# Side-chain swaps in a nanobody against a DUF3862 protein

The target was the DUF3862 domain-containing protein from Lacticaseibacillus pantheris.

Target sequence: MKTDRKNDITLDAYNKITTSTSYDDVNKQLGEPNSINESVFSGTTTLIAVYMNKDMTQFATITFTNNAVSSKTETNLK

Starting nanobody, numbered sequentially along the chain: QVQLVESGGGSVQAGGSLRLSCAASGTTSNIVNLGWFRQAPGKEREGVAALLVSLGSTYYADSVKGRFTVSLDNAKNTVYLQMNSLKPEDTALYYCAAIQRSASDPYSHRANIYWGQGTQVTVSA

A model of the two together, with the target as the first chain:
Amino acid sequence: MKTDRKNDITLDAYNKITTSTSYDDVNKQLGEPNSINESVFSGTTTLIAVYMNKDMTQFATITFTNNAVSSKTETNLK
Amino acid sequence: QVQLVESGGGSVQAGGSLRLSCAASGTTSNIVNLGWFRQAPGKEREGVAALLVSLGSTYYADSVKGRFTVSLDNAKNTVYLQMNSLKPEDTALYYCAAIQRSASDPYSHRANIYWGQGTQVTVSA
């Protein structure tokens, strides 16, 4: 997947993402993710989106269950 | 802690190919990201390609998309960079790097970046 997102995400922007926020609303706040991985199992959709900053050492991973943020992690955001 | 050793650099004419290897040893658990970076003389180091270990997803700088491929051989603990259609502007010292969370603090969101020593790639016109 790409690293050509228009703006890097910050730790502050990441921290403002709350549980149950929809995929579209997260992307309004953070921009489009660099990659997504989707699976559907027994009617449950899990979508994992990765937001990779241009330096490739800073990124966030946000997991959505049925279109709602269910977990998030970050590495080295500033 | 992980230790990284790059190999496979060398000189090649424009249009050629090279495959870089990065062997990981020591403690390889808790690696989050493996990547390739490069630095040309007088320029800042830039990210070239990265692989997010948990998902297997890959990321590339715009300047190398379609020409370079990063991959991981888990059995050998080795990450590769296949470089095709090389151009003179690809000339640089290429580094492998690993982002690894501390085993003693697995709940920390901070991770250390460990660098190899680099391998030179020179592409002549």
């Amino acid at each position: 997947m790409k690293t050509d997102r228009k703006n890097d995400i910050t730790l502050d922007a990441y921290n403002k993402i709350t549980t149950s926020t929809s995929y579209d609303d997260v992307n309004k706040q953070l921009g489009e993710p660099n990659s997504i991985n989707e699976s559907v199992f027994s009617g449950t959709t899990t979508l994992i989106a990765v937001y990779m900053n241009k330096d490739m050492t800073q990124f966030a991973t946000i997991t959505f269950t049925n279109n709602a943020v269910s977990s998030k992690t970050e590495t080295n955001l500033k | 802690q992980v230790q990284l050793v790059e190999s496979g650099g060398g000189s090649v004419q424009a249009g050629g190919s090279l495959r870089l290897s990065c062997a990981a040893s020591g403690t390889t658990s808790n690696i989050v990201n493996l990547g390739w970076f490069r630095q040309a003389p007088g320029k800042e180091r830039e990210g070239v390609a990265a692989l997010l270990v948990s998902l297997g997803s890959t990321y590339y700088a715009d300047s190398v998309k379609g020409r370079f491929t990063v991959s991981l051989d888990n059995a050998k603990n080795t990450v590769y960079l296949q470089m095709n259609s090389l151009k003179p502007e690809d000339t640089a010292l290429y580094y492998c790097a690993a982002i690894q969370r501390s085993a003693s603090d697995p709940y920390s969101h901070r991770a250390n970046i460990y660098w190899g020593q680099g391998t030179q790639v020179t592409v002549s016109a």

All structures and binding effects described here were computed, and none has been tested by experiment.

## Leu52 to Glu

According to the prediction, swapping Leu52 to Glu in CDR2 made the binder no better or worse at holding the target. Leucine rested against target Val50 and Phe59, and glutamate kept both contacts, probably through the nonpolar stem of its side chain. Binder Leu55 also picked up target Val50, but the starting design remained the parent sequence, the one used for further swaps.

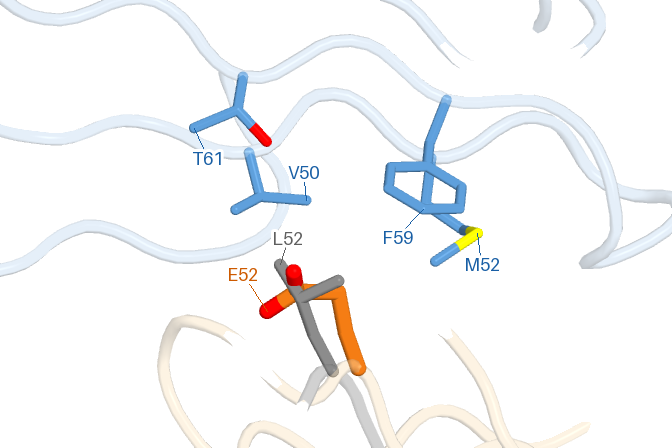
Leu52 to Glu beside target Val50, Met52, Phe59 and Thr61, with the old side chain gray, the new one orange and target residues blue. Here and below, any dashes link polar atoms that lie close in one sampled model; the text counts only contacts that most of the models share.

## Arg101 to Met

Arg101 to Met, in CDR3, was predicted to be unfavorable for binding. Arginine had hydrogen-bonded to target Thr75 and the backbone of target Glu74, and the variant could not be placed reliably. A methionine side chain cannot donate such bonds, which may explain the decline. Arg101 stayed.

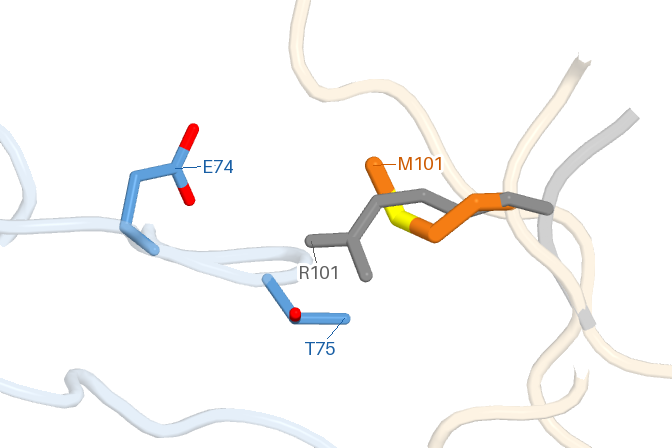
Arg101 to Met, with target Glu74 and Thr75.

## Ala111 to Glu

For Ala111 to Glu in CDR3, the computed verdict was favorable. Alanine only grazed target Thr75 and Asn76, whereas glutamate settled against Thr75. With no salt bridge appearing, the benefit plausibly came from reach more than charge. Glu111 entered the parent sequence.

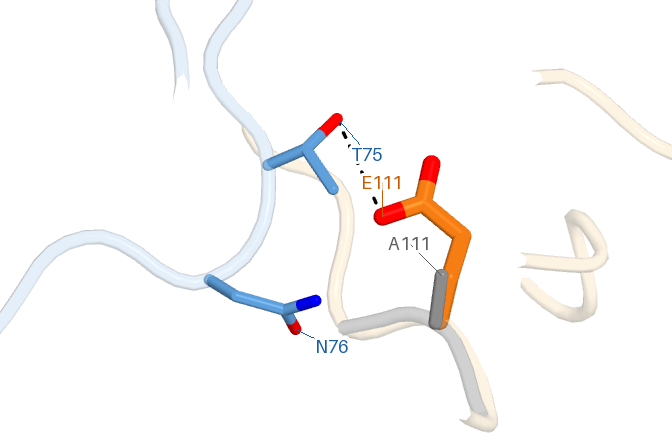
Ala111 to Glu, with target Thr75 and Asn76.

## Asn33 to Asp

Asn33 to Asp, within the binder's CDR1, disfavored predicted binding. Asparagine had touched target Phe59 and hydrogen-bonded to the backbone of target Met56. Aspartate gave no dependable pose, perhaps because a negative charge is costly to bury beside an aromatic ring. The swap was dropped.

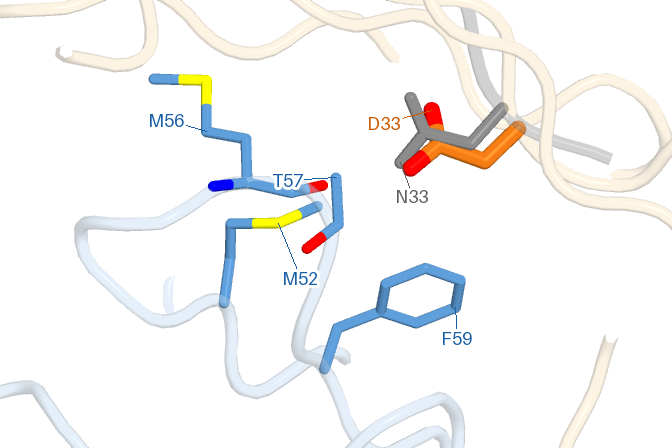
Asn33 to Asp among target Met52, Met56, Thr57 and Phe59.

## Leu55 to Ser

In the Leu55 to Ser variant, the modeled bond with the target was weaker than in the parent sequence. This CDR2 leucine had leaned on target Ile48, and with serine the binder's placement became uncertain. A small polar group was probably a poor substitute in that hydrophobic pairing, and leucine was retained.

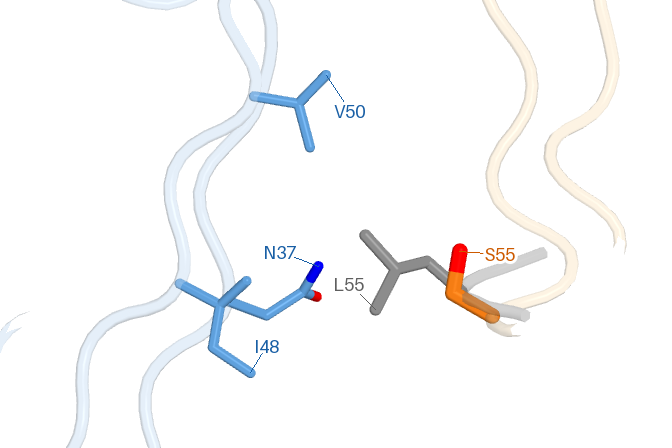
Leu55 to Ser near target Asn37, Ile48 and Val50.

## Tyr107 to Arg

The prediction for Tyr107 to Arg had the binder holding the target about as well as before. Neither residue made a lasting target contact from this CDR3 position, which may be why trading a ring for a positive charge mattered so little. The parent sequence kept tyrosine.

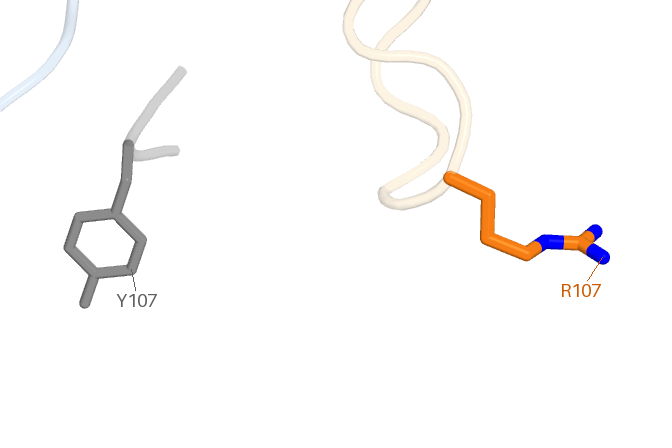
Tyr107 to Arg, with the old binder overlaid on the new pose and no target residue near enough to draw.

## Leu52 to Tyr and Tyr59 to Trp

Together, Leu52 to Tyr and Tyr59 to Trp were strongly unfavorable for predicted binding. In the parent sequence's CDR2, Leu52 lay against target Val50, Met52 and Phe59. Binder Tyr59 covered target Asn34, Ser35, Val50 and Met52 and hydrogen-bonded to Ser35.

The double variant had no trustworthy pose and was discarded. Two enlarged side chains may have crowded the same patch, though this variant could not assign the loss to either.

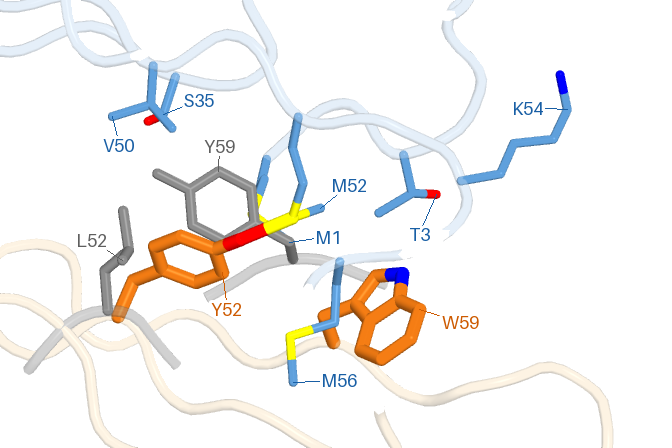
Leu52 to Tyr and Tyr59 to Trp, with target residues including Ser35, Val50, Met52 and Met56.

## Leu52 to Phe

For Leu52 to Phe alone, the expected effect on binding was highly unfavorable. Leucine's fit against target Val50, Met52 and Phe59 gave way to a complex that could not be modeled with confidence. Phenylalanine is also hydrophobic, so its broad, rigid ring was the likelier problem. Leu52 remained.

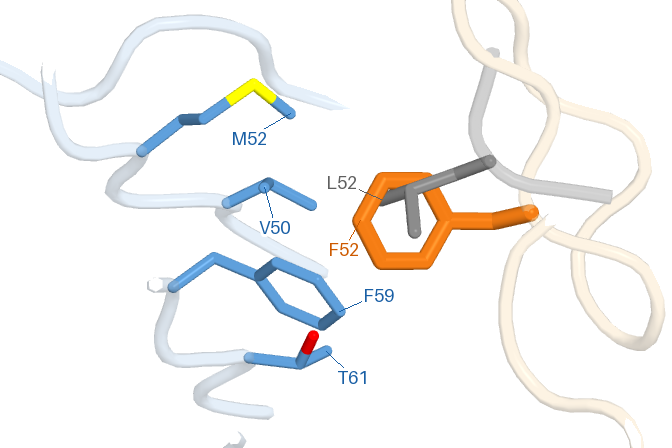
Leu52 to Phe beside target Val50, Met52, Phe59 and Thr61.

## Tyr59 to Leu

Within CDR2, Tyr59 to Leu heavily disfavored modeled binding. Tyrosine had spanned the target's polar Asn34 and Ser35 and its nonpolar Val50 and Met52, while leucine yielded no reliable arrangement. It presumably lacked both the flat surface to cover that patch and the means to hydrogen-bond to Ser35. The variant was set aside.

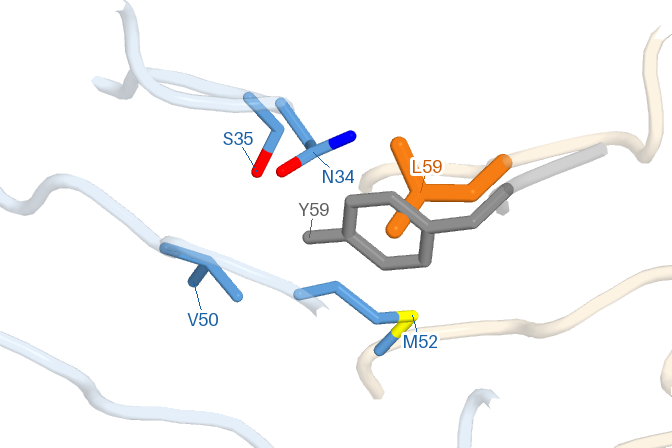
Tyr59 to Leu, with target Asn34, Ser35, Val50 and Met52.

## Tyr59 to Lys

With Tyr59 to Lys, predicted binding was far weaker than in the parent sequence. No convincing pose emerged to replace tyrosine's packing and its hydrogen bond to target Ser35. Lysine can donate hydrogen bonds, but a flexible, charged chain seemed a poor match for target Val50 and Met52. Tyrosine again stayed.

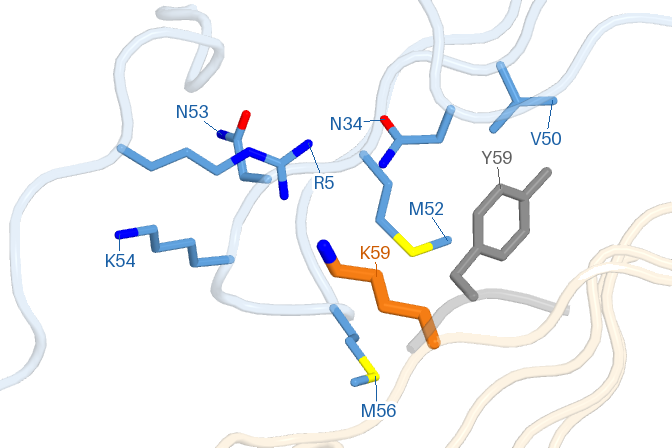
Tyr59 to Lys, with target residues including Asn34, Val50, Met52 and Lys54.

## Asn33 to Met

According to the prediction, Asn33 to Met made the binder better at holding the target. Methionine gave up the hydrogen bond to the backbone of target Met56 but stayed against target Phe59, and neighboring binder Val32 gained a contact with that ring.

Read alongside the aspartate result, this suggested that nonpolar packing around Phe59 was worth more to CDR1 than the hydrogen bond. Met33 joined Glu111 in the parent sequence.

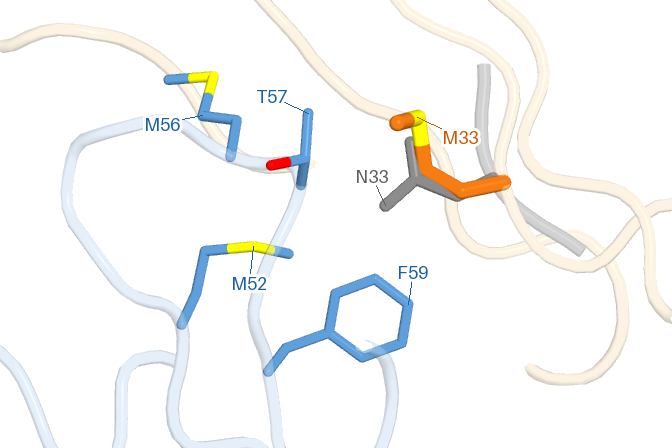
Asn33 to Met among target Met52, Met56, Thr57 and Phe59.

## Ile113 to Arg

Ile113 to Arg, in CDR3, was computed to be neutral for binding. Both side chains touched target Thr57, arginine perhaps using its carbon stem in place of isoleucine's. Binder Val32 lost its contact with target Phe59 at no evident net cost. The swap was not carried forward.

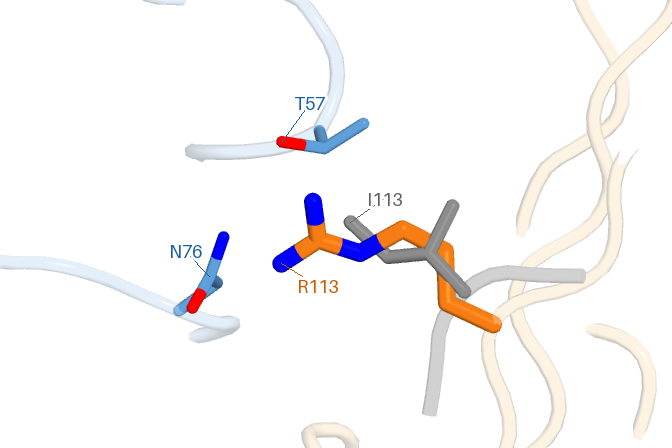
Ile113 to Arg, with target Thr57 and Asn76.

## Leu55 to Thr

The predicted effect of Leu55 to Thr was unfavorable. Threonine lost leucine's contact with target Ile48 and only brushed target Asn37. Binder Ser57 gained a hydrogen bond to that asparagine, while binder Leu52 lost touch with target Met52. As with serine, a shorter polar residue apparently could not replace the hydrophobic packing, and Leu55 was kept.

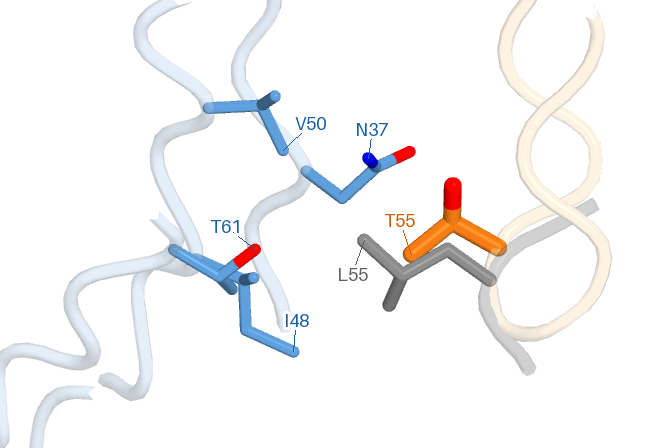
Leu55 to Thr near target Asn37, Ile48, Val50 and Thr61.

## Ile113 to Leu

Ile113 to Leu, within CDR3, had a neutral influence on modeled binding. Leucine met target Thr57 as isoleucine and arginine had, suggesting that this contact was undemanding about side-chain shape. The parent sequence was unchanged.

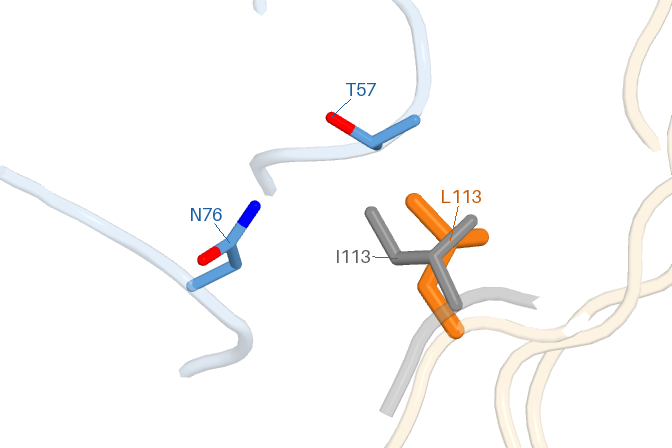
Ile113 to Leu, with target Thr57 and Asn76.

## Ser57 to His

In the Ser57 to His variant, the bond with the target was expected to be about as strong as in the parent sequence. This CDR2 serine scarcely reached target Ser35, whereas histidine hydrogen-bonded to it and lay along target Ser35, Ile36 and Asn37. The contacts did not explain why this richer fit brought no gain. Serine stayed.

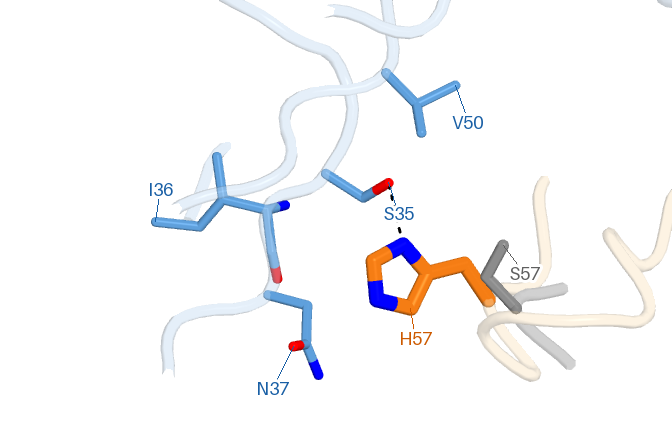
Ser57 to His beside target Ser35, Ile36, Asn37 and Val50.

## Ala103 to Pro and Glu111 to Leu

Ala103 to Pro and Glu111 to Leu, made together in CDR3, were predicted to improve the binder's hold. Position 103 had no stable target contact before or after. Leu111 kept glutamate's packing against target Thr75 and added a hydrogen bond from its own backbone to target Asn76.

Nearby, binder His109 came to rest on target Glu74, hydrogen-bonded to that residue's backbone, and formed a backbone-to-backbone bond with target Asn76. Binder Ile99 lost its contact with Thr75. The loop seemed to sit better along this stretch of the target, but neither swap could be credited alone. Both entered the parent sequence.

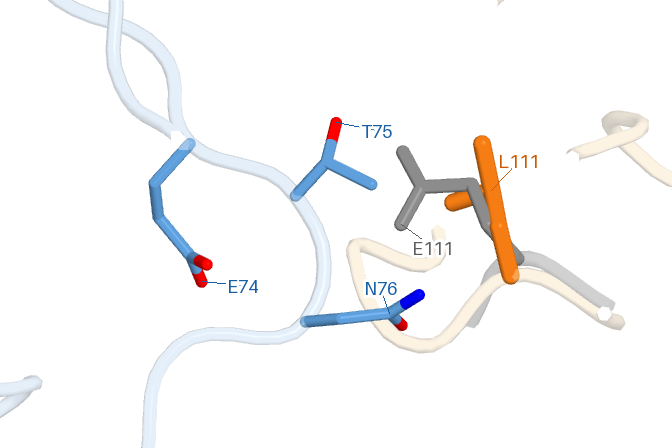
Glu111 to Leu, with target Glu74, Thr75 and Asn76.

## Leu52 to Met

Leu52 to Met was very unfavorable for computed binding. The new side chain still touched target Met52 and Phe59 but lost target Val50. Over in CDR3, the hydrogen bonds from binder His109 and Leu111 to target Glu74 and Asn76 also disappeared. A local mismatch in shape may have shifted how the whole binder sat. Leucine was retained.

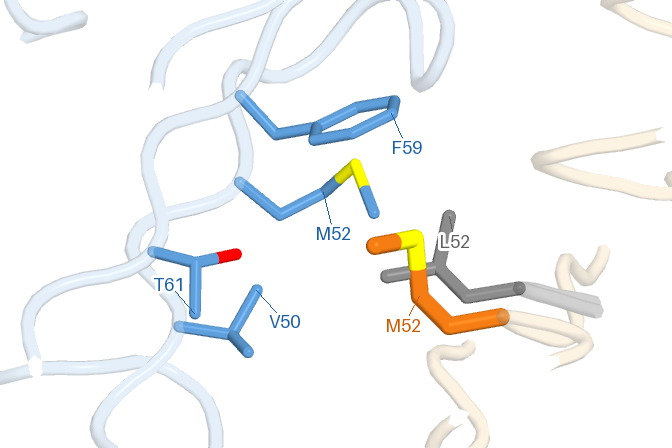
Leu52 to Met beside target Val50, Met52, Phe59 and Thr61.

## Asn112 to Pro

For Asn112 to Pro in CDR3, the prediction was favorable. Neither residue touched the target consistently, so direct contacts did not account for the gain. Proline restricts the backbone and may have steadied the loop next to binder Leu111. The swap was kept.

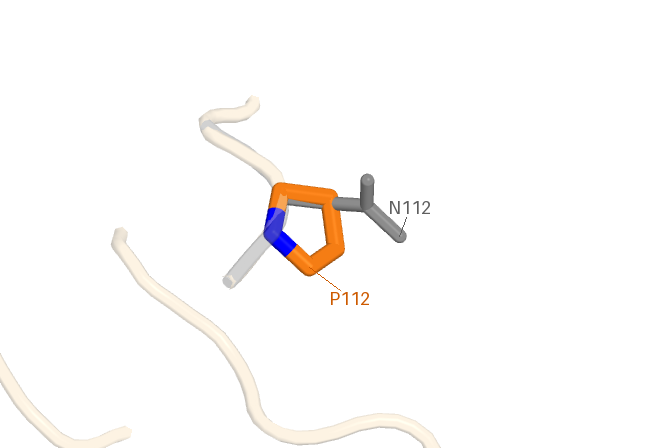
Asn112 to Pro, with no target residue near enough to draw.

## The resulting design

The best design carried Asn33 to Met, Ala103 to Pro, Ala111 to Leu (by way of Glu) and Asn112 to Pro. It was predicted to be far better than the starting nanobody, and its interface was modeled with confidence.

Final sequence: QVQLVESGGGSVQAGGSLRLSCAASGTTSNIVMLGWFRQAPGKEREGVAALLVSLGSTYYADSVKGRFTVSLDNAKNTVYLQMNSLKPEDTALYYCAAIQRSPSDPYSHRLPIYWGQGTQVTVSA

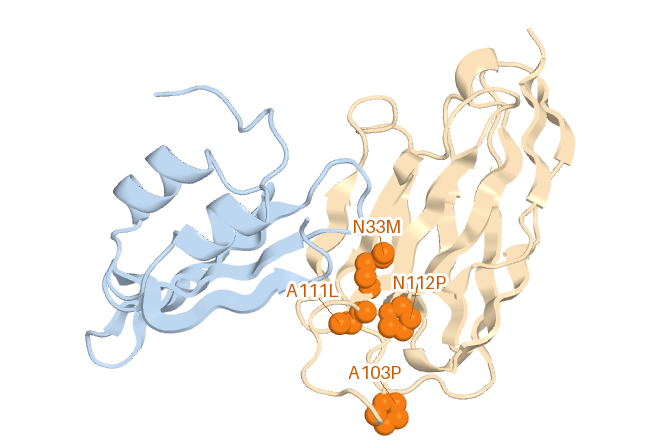
The whole final complex, with the target pale blue, the binder pale orange and side chains that differ from the start as orange spheres.

## What this target wants from a binder

The predictions favored close-fitting, largely nonpolar cover for target Val50, Met52, Met56 and Phe59. In the final model, binder Val32, Met33, Leu52 and Ile99 gathered around target Phe59, while binder Ala50 and framework Phe37 met target Met56. At binder position 33, methionine was preferred to asparagine, and aspartate was worse.

Binder positions 52 and 59 were the least forgiving. Position 59 favored tyrosine, which combined broad packing with a hydrogen bond to target Ser35, well above leucine or lysine. At position 52, shape appeared to count for more than hydrophobicity: glutamate matched leucine in the starting design, while phenylalanine and methionine caused large predicted losses in later ones. Enlarging both positions together also fared badly.

Along target Glu74 to Leu77, the predictions favored a CDR3 held by packing and backbone hydrogen bonds. His109 and Leu111 supplied these in the final model, alongside binder Arg110, which formed a salt bridge with Glu74, touched Asn76 and hydrogen-bonded to the backbone of Leu77. The preferred loop had a side chain larger than alanine at 111 and proline at 112, while Pro103 was never tested alone.

The swaps tried at binder positions 57, 107 and 113 made little difference. Small polar residues at 55 and methionine at 101 were ones to avoid: the predictions favored keeping hydrophobic Leu55 and hydrogen-bonding Arg101, although neither was among the final model's steady contacts.